The target is enterobactin synthase component D from Shimwellia: MPAFIRNVTLSPHPHQPGALCCEVHFNPAAWQDTLFSQLGILRPAHLARAVPKRLAEYLAGRYACQQILRHWGITADITSGSNREPLWPPAVAGSLSHSAERALALLIPARYGLSPGVDIEMADARTLLSIASAIATPEEQAQFSTCGLTDYHGLLLTFSAKESLFKALYPQVGRYFGCDAAALYALDMAQQQFVLQLRETLAPAAVRGTLYRGNFSLTNGGVMTSLFCAG

The starting binder is a nanobody: EVQLVESGGGLVQPGGSLRLSCAASGRTSVLFPMGWFRQAPGKGRELVASIRVILGDAYYPDSVEGRFTISRDNAKRMVYLQMNSLRAEDTAVYYCAAGESTAFEDEYEYWGQGTQVTVSS

A model of the two together, with the target as the first chain:
Amino acid sequence: MPAFIRNVTLSPHPHQPGALCCEVHFNPAAWQDTLFSQLGILRPAHLARAVPKRLAEYLAGRYACQQILRHWGITADITSGSNREPLWPPAVAGSLSHSAERALALLIPARYGLSPGVDIEMADARTLLSIASAIATPEEQAQFSTCGLTDYHGLLLTFSAKESLFKALYPQVGRYFGCDAAALYALDMAQQQFVLQLRETLAPAAVRGTLYRGNFSLTNGGVMTSLFCAG
Amino acid sequence: EVQLVESGGGLVQPGGSLRLSCAASGRTSVLFPMGWFRQAPGKGRELVASIRVILGDAYYPDSVEGRFTISRDNAKRMVYLQMNSLRAEDTAVYYCAAGESTAFEDEYEYWGQGTQVTVSS
């Protein structure tokens, strides 16, 4: 295994039949300019002058996608659109995330009619708490103590859930929308589920009031969220 | 709407220091990834520092690594660029920039008007 790629885990998504997850642990300090060609991943023009850490994150994410695609016998490059969003081959819908030295891909065959969103997050606690009001309203934050969450994990979960929703809806919305476009409607700690409700209409099939259900898992310092939207 | 206003530019001698400030306004500006760019006459804009929202970590190209430091004060909605050991080649218009999302990195939607930094003996 190259020193750059430390570990690769390919697994079924625990809640969505047909979806696969791939997590890559990588070492940015082992970056070499030849890694794109060595791993068979197209180097994007928009990162021509990016620093090695950014290049490493991009490569590890595309490498995670490549492992899933190879498992399905698909040969395709995952390129970037005008808003830097991943461009999926027609047979596949997917979502990417990275945090620290981990990259995560979530892909599903297009025949399922679903658009995935996935997000992994870790935070500096002081930084996260300083932006609490930008992530969640007081009403949303009130749910954290009721559910037994610290403010750190409650905010990180809410931010990550909203990021996963953004990724899942982006193909049908086609533009950026932020944390204030949705509200944390409910949390189920026993089932590790969240529900987000749209505060505004974003697309014909994503109207104000629509509920989106997803799943989360918590670690000591981080969170992972995922969800699937029709579309 | 997001507005970015830079300040702190000026004339400085080689080896000197300057601190640039960027005031951000708008309801969700603290969630935007932030960066500083520069543009010398006849050249394209280049990134000189960026800072992520949640992790708070910073990135610098080799040309300024160890000399420039980006920081943000989320309570004041300010982003700073501390520039030390300035060289003639650092002469440029410096721009503050903000993205709209951490999901699709390296995309900056909002730009300030720029502040001139001139390093000359």

The site has a charged region, where target Lys53, Arg54, Glu57 and Arg84 form salt bridges with the binder's CDR2 and CDR3 loops, and a largely hydrophobic surface that includes target Ile131, Phe159, Phe166 and Tyr176. Numbering is sequential along each chain rather than by an antibody scheme.

All structures and binding effects here are computed, not measured. Each mutant is built on and compared with the reference, the best binder so far, and its mutations are kept only if it becomes the new reference.

Q: Do Asp57→Asn and Asp106→Gly together weaken or strengthen binding?

A: They greatly weaken predicted binding. Binder Asp57 in CDR2 and Asp106 in CDR3 originally form salt bridges with target Lys53 and Arg54, respectively. Removing both negative charges plausibly spoils the match to this basic patch, but the mutant cannot be placed reliably enough to show new contacts.

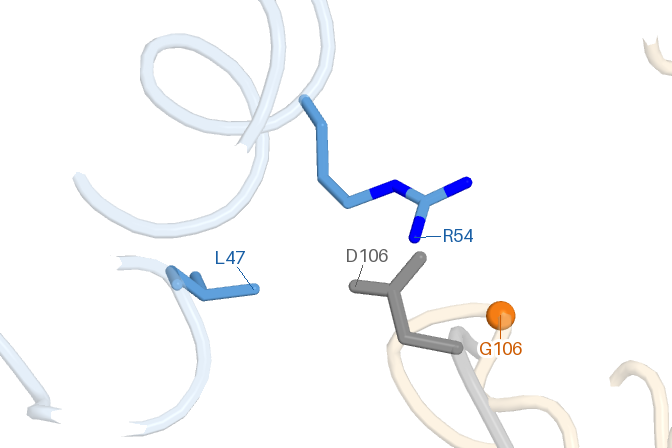
Asp106→Gly with target Leu47 and Arg54, showing the old side chain in gray, the new in orange and target residues in blue. Dashes in these pictures mark polar contacts in a single prediction; the text counts only contacts that most of the models share.

Q: Does Glu100→Gln compromise binding?

A: It doesn't; predicted binding strengthens, and this mutant becomes the reference. Either side chain at this CDR3 position rests against target Tyr176, although a backbone hydrogen bond to it is absent from this model. Binder Leu55 and Asp106 gain contacts with target Ala123 and Leu47, respectively. A neutral amide may suit the aromatic neighbour better than a charge does.

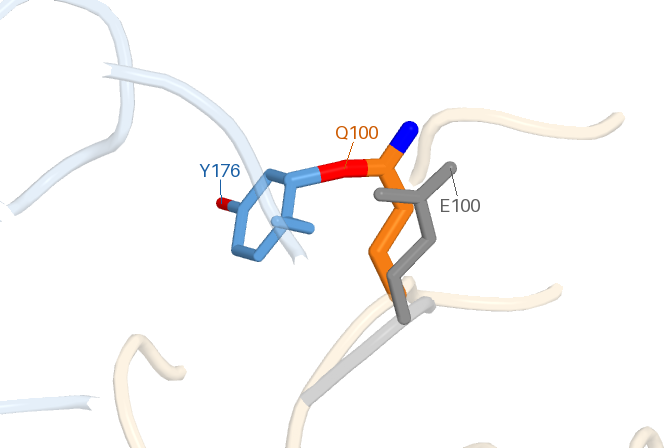
Glu100→Gln with target Tyr176.

Q: Is the mutant with Ser29→Thr, Asp106→Tyr and Glu107→Leu worse at binding than the reference?

A: Yes, it is predicted to be worse. In CDR3, Tyr106 hydrogen-bonds to target Glu57 and Leu107 lies against target Asn83 and Arg84, but the salt bridges to target Arg54 and Arg84 disappear. The new contacts apparently fail to compensate. Binder position 29, in CDR1, has no lasting contact either way.

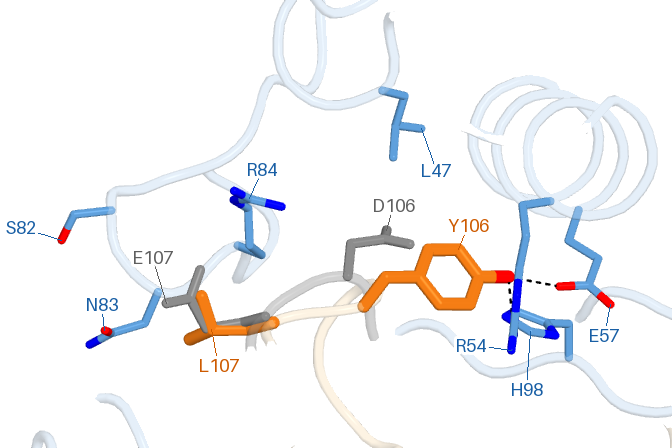
Asp106→Tyr and Glu107→Leu with target Arg54, Glu57, Asn83 and Arg84.

Q: Does Glu105→Trp disrupt association with the target?

A: Yes, modelled association is severely disrupted. Glu105 in CDR3 forms a salt bridge with target Arg54 and a hydrogen bond with target His98, despite lying near the target's acidic Glu57. The mutant's placement is uncertain, but a bulky, uncharged indole is probably a poor substitute in this polar spot.

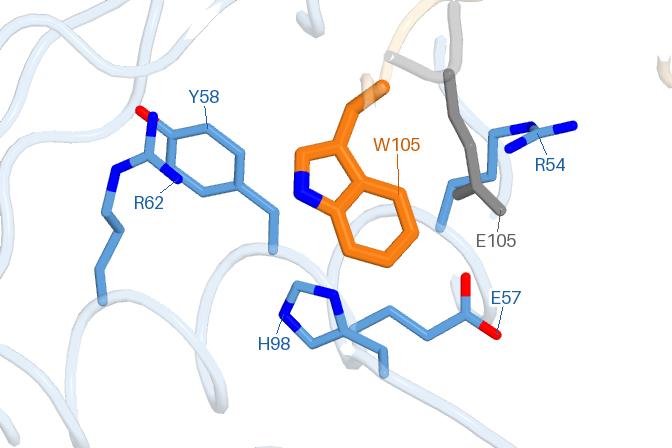
Glu105→Trp with target Arg54, Glu57 and His98.

Q: What do Ser101→Thr and Thr102→Ser do to the strength of the complex?

A: They strengthen it in the prediction, and both join the reference. In CDR3, Thr101 keeps serine's contact with target Tyr176 and also reaches target Phe166. Ser102 only grazes target Glu163, to which threonine made a hydrogen bond. The extra methyl at 101 may outweigh that loss, though neither mutation is tested alone.

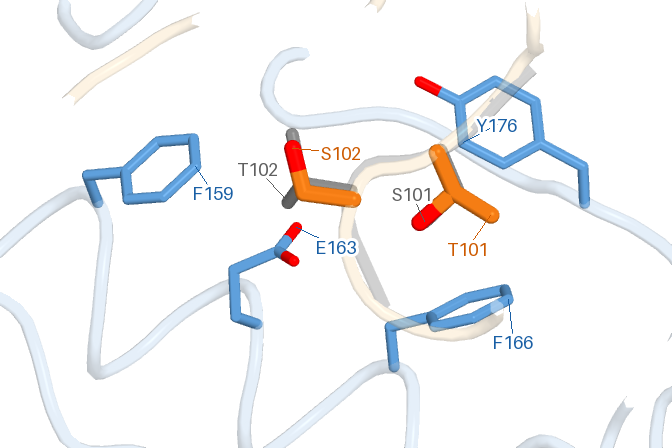
Ser101→Thr and Thr102→Ser with target Glu163, Phe166 and Tyr176.

Q: Do Ser29→Thr and Val30→Phe damage binding?

A: They do; predicted binding suffers badly. In CDR1, Thr29 makes no stable contact, while Phe30 keeps valine's contact with target Ile131 and adds target Ala134. Farther away, binder Gln100 loses its backbone hydrogen bond to target Tyr176, which the current reference has. The larger ring may shift the binder, but the local contacts don't explain so large a drop.

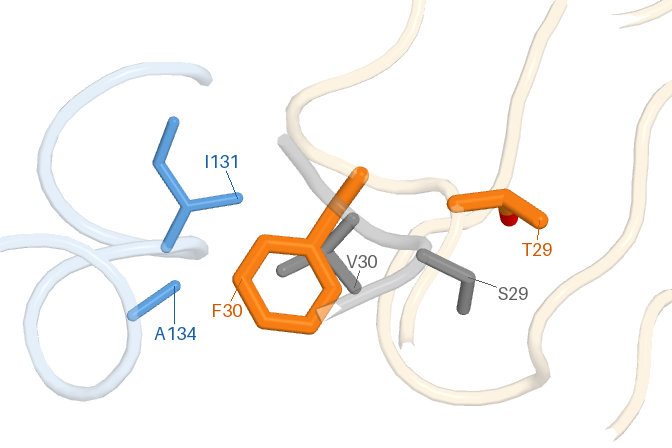
Val30→Phe and Ser29→Thr with target Ile131 and Ala134.

Q: Do Ile54→Val and Asp106→Gly weaken or strengthen binding?

A: They weaken computed binding sharply. Val54 in CDR2 still meets target Ala123 and Phe159 but lacks isoleucine's backbone hydrogen bond to target Asp124. Gly106 gives up the salt bridge to target Arg54 and the packing against target His46 and Leu47. Either loss could contribute.

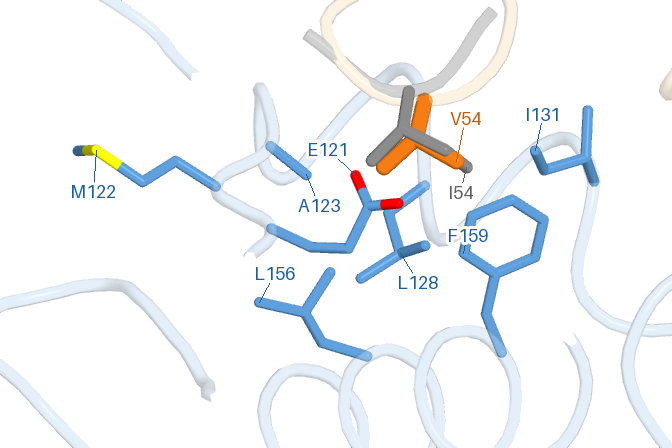
Ile54→Val with target Ala123, Leu128 and Phe159.

Q: Do Tyr59→Val and Thr101→Ser compromise binding?

A: Yes, predicted binding is compromised. Tyr59 in CDR2 spans target Val51 and Lys53, whereas valine reaches only the former. Returning binder position 101 to serine removes its contact with target Phe166. Both smaller side chains cover less of the target, which probably loosens the fit.

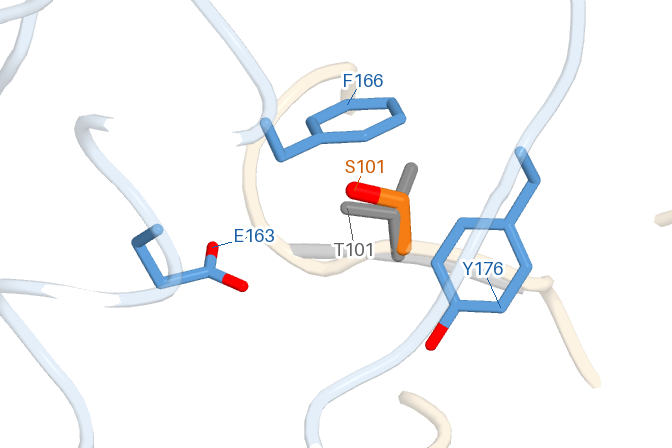
Thr101→Ser with target Glu163, Phe166 and Tyr176.

Q: Is the mutant with Asp106→Gly and Glu107→Leu worse at binding than the reference?

A: Yes, it is computed to be far worse. Gly106 merely brushes target Arg54 and Arg84, and Leu107 touches the latter without pairing with its charge. Two CDR3 salt bridges are gone, and glycine has no side chain to replace aspartate's packing, which may account for the decline.

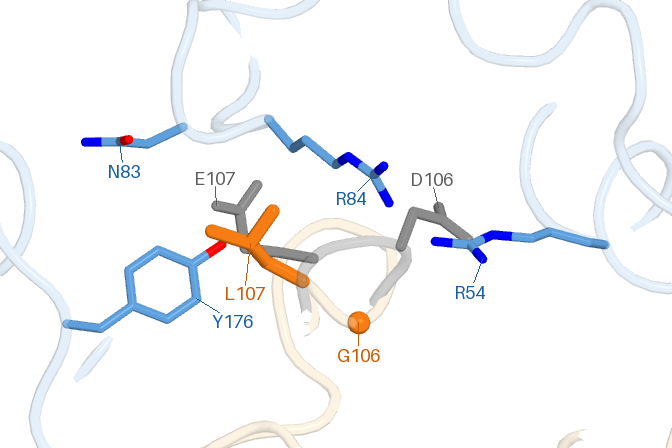
Asp106→Gly and Glu107→Leu with target Arg54, Asn83 and Arg84, the old binder overlaid on the new pose.

Q: Does Ala103→Glu disrupt association with the target?

A: Yes, predicted association is disrupted. Ala103 in CDR3 nestles against target Phe166 and Lys167. Glutamate gains a salt bridge to that lysine and a hydrogen bond to target Ser97, but leaves the phenylalanine and approaches the target's acidic Asp119. Binder Glu105 also loses its salt bridge, so the new charge seems to cost more than it earns.

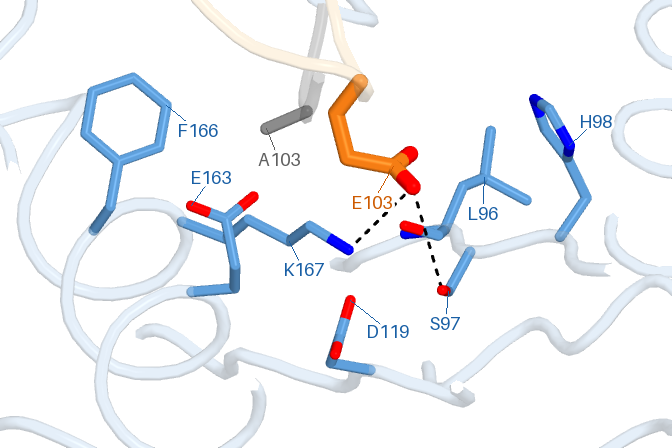
Ala103→Glu with target Ser97, Asp119, Phe166 and Lys167.

Q: What do Tyr59→Met and Asp106→Tyr do to the strength of the complex?

A: They greatly weaken the modelled complex. Met59 preserves the contacts with target Val51 and Lys53. Tyr106 still leans on target Arg54, but without a salt bridge, and no longer meets target His46 or Leu47. This points toward position 106, although methionine may share the blame.

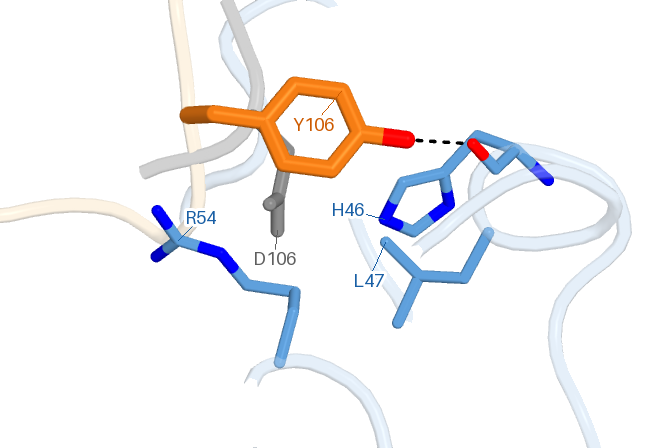
Asp106→Tyr with target His46, Leu47 and Arg54.

Q: Do Pro33→Leu, Leu55→Asp and Gln100→Glu damage binding?

A: They do; binding is expected to suffer heavily. In CDR2, Asp55 trades leucine's packing against target Met122 and Ala123 for likely repulsion from target Glu121. Binder Glu100 scarcely reaches target Tyr176. Position 33 has no stable contact either way, but its CDR1 neighbours Val30 and Leu31 lose theirs while Ser29 and Phe32 gain some, suggesting that removing proline reshapes the loop.

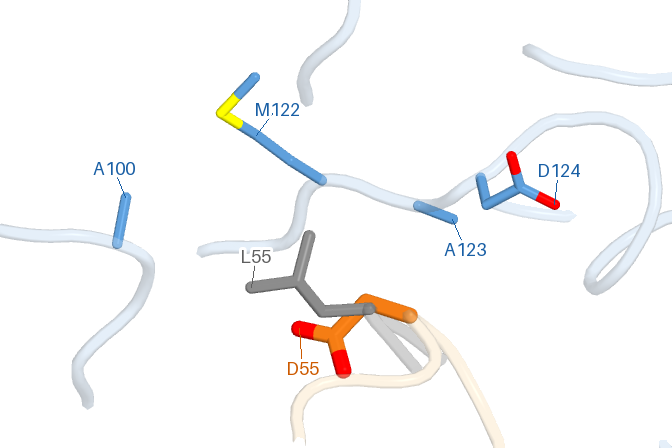
Leu55→Asp with target Met122, Ala123 and Asp124.

Q: Do Ser29→Thr, Gly99→Ser and Glu107→Leu weaken or strengthen binding?

A: They strengthen predicted binding, and all three enter the reference. Leu107 exchanges a salt bridge for packing against target Asn83 and Arg84. Unlike the earlier Leu107 mutants, this one retains binder Asp106, which may make the exchange affordable. Binder positions 29 and 99 have no lasting contacts before or after, though Ser99 could stiffen CDR3. No single mutation can be given the credit.

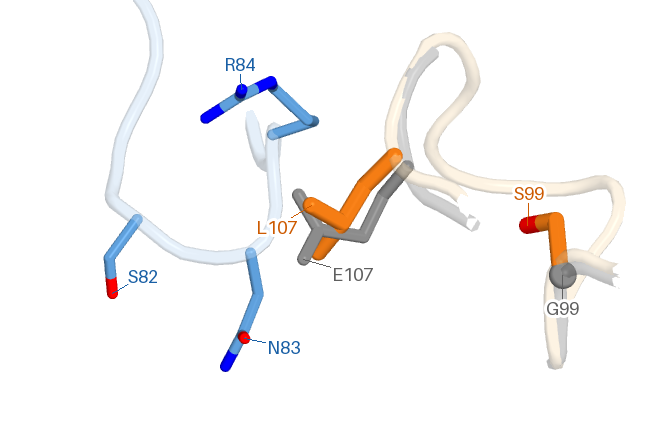
Glu107→Leu and Gly99→Ser with target Ser82, Asn83 and Arg84.

Q: Does Ala103→Pro compromise binding?

A: Yes, computed binding is compromised. Proline keeps alanine's contacts with target Phe166 and Lys167 and adds target Glu163, but binder Gln100 loses its backbone hydrogen bond to target Tyr176. The rigid ring may force CDR3 into a less suitable shape.

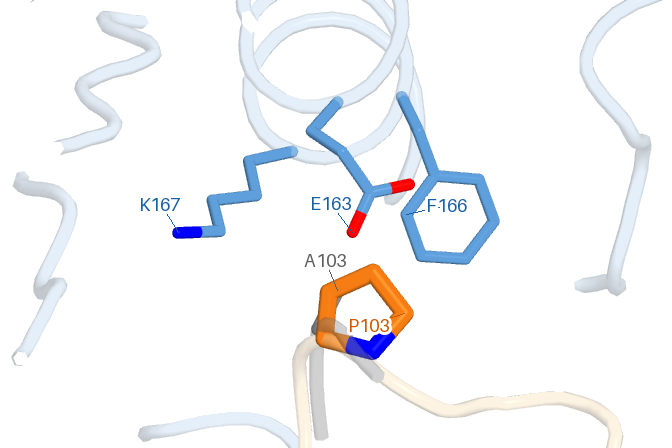
Ala103→Pro with target Glu163, Phe166 and Lys167.

Q: Is the Thr28→Val mutant worse at binding than the reference?

A: Yes, it is predicted to be worse. Thr28 in CDR1 lightly touches target Asp180, while valine finds no consistent partner. A hydroxyl may suit this edge of the site better than a methyl, but such sparse contacts explain little.

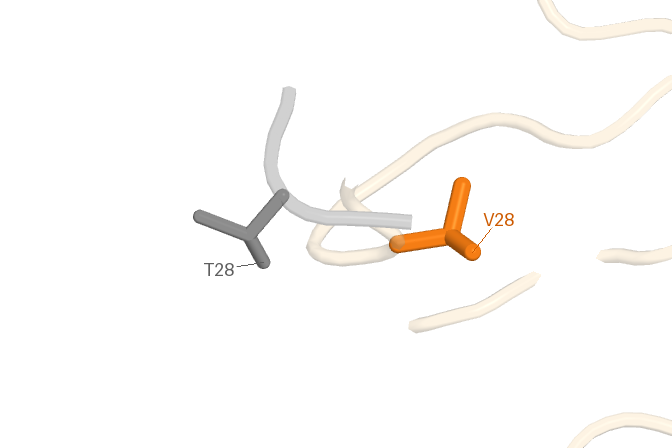
Thr28→Val with the old binder overlaid on the new pose and no target residue near enough to draw.

Q: Do Arg52→Lys, Val53→Phe and Asp106→Phe disrupt association with the target?

A: Yes, modelled association is disrupted. In CDR2, Lys52 replaces arginine's salt bridge to target Glu57 with a hydrogen bond to target His98, and Phe53 settles against target Ile131 and Phe159, whereas valine made only glancing contacts. Phe106 retains none of aspartate's contacts. The two lost salt bridges plausibly outweigh the added packing.

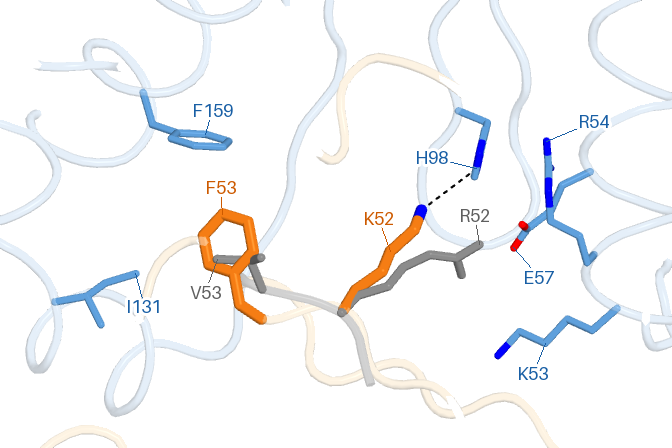
Arg52→Lys and Val53→Phe with target Glu57, His98, Ile131 and Phe159.

Q: Which design is best overall?

A: The one carrying Ser29→Thr, Gly99→Ser, Glu100→Gln, Ser101→Thr, Thr102→Ser and Glu107→Leu, which is predicted to bind far better than the starting nanobody: EVQLVESGGGLVQPGGSLRLSCAASGRTTVLFPMGWFRQAPGKGRELVASIRVILGDAYYPDSVEGRFTISRDNAKRMVYLQMNSLRAEDTAVYYCAASQTSAFEDLYEYWGQGTQVTVSS

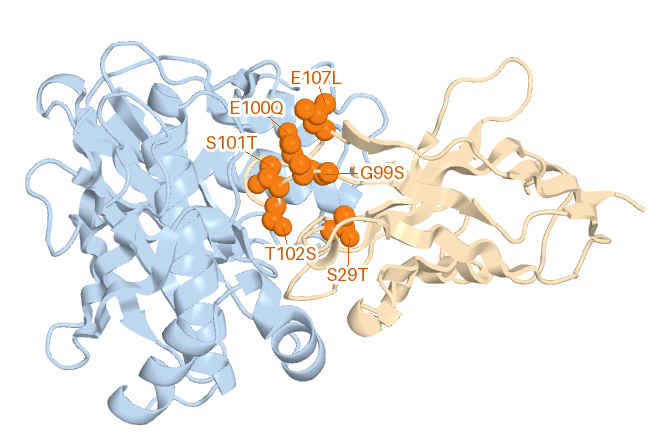
The whole final complex, with the target in pale blue, the binder in pale orange and side chains that differ from the start as orange spheres.

Q: What does this target want from a binder?

A: In the charged region, the predictions favor acidic side chains at binder positions 105 and 106, both paired with target Arg54. Every mutant lacking Asp106 fares worse, although each carries other mutations too. The favored design also pairs binder Arg52 with target Glu57, and binder Asp57 with target Lys53. The charge at 107 appears dispensable, since leucine can lie against target Arg84 instead.

Elsewhere, the predictions favor uncharged side chains that fit closely. Binder Gln100 and Thr101 meet target Tyr176, the small Ala103 fits against target Phe166, and the aromatic Phe104, never varied, reaches target Pro86, Phe166 and Tyr170. Binder Val30, Ile54, Leu55 and Tyr59 supply further hydrophobic packing.

The predictions argue against tryptophan at 105, glutamate or proline at 103 and valine at 28, and less directly against a large ring at 30 or an acid at 55. Above all, they discourage adding local contacts at the expense of the salt bridges to target Arg54 or the backbone hydrogen bond to target Asp124.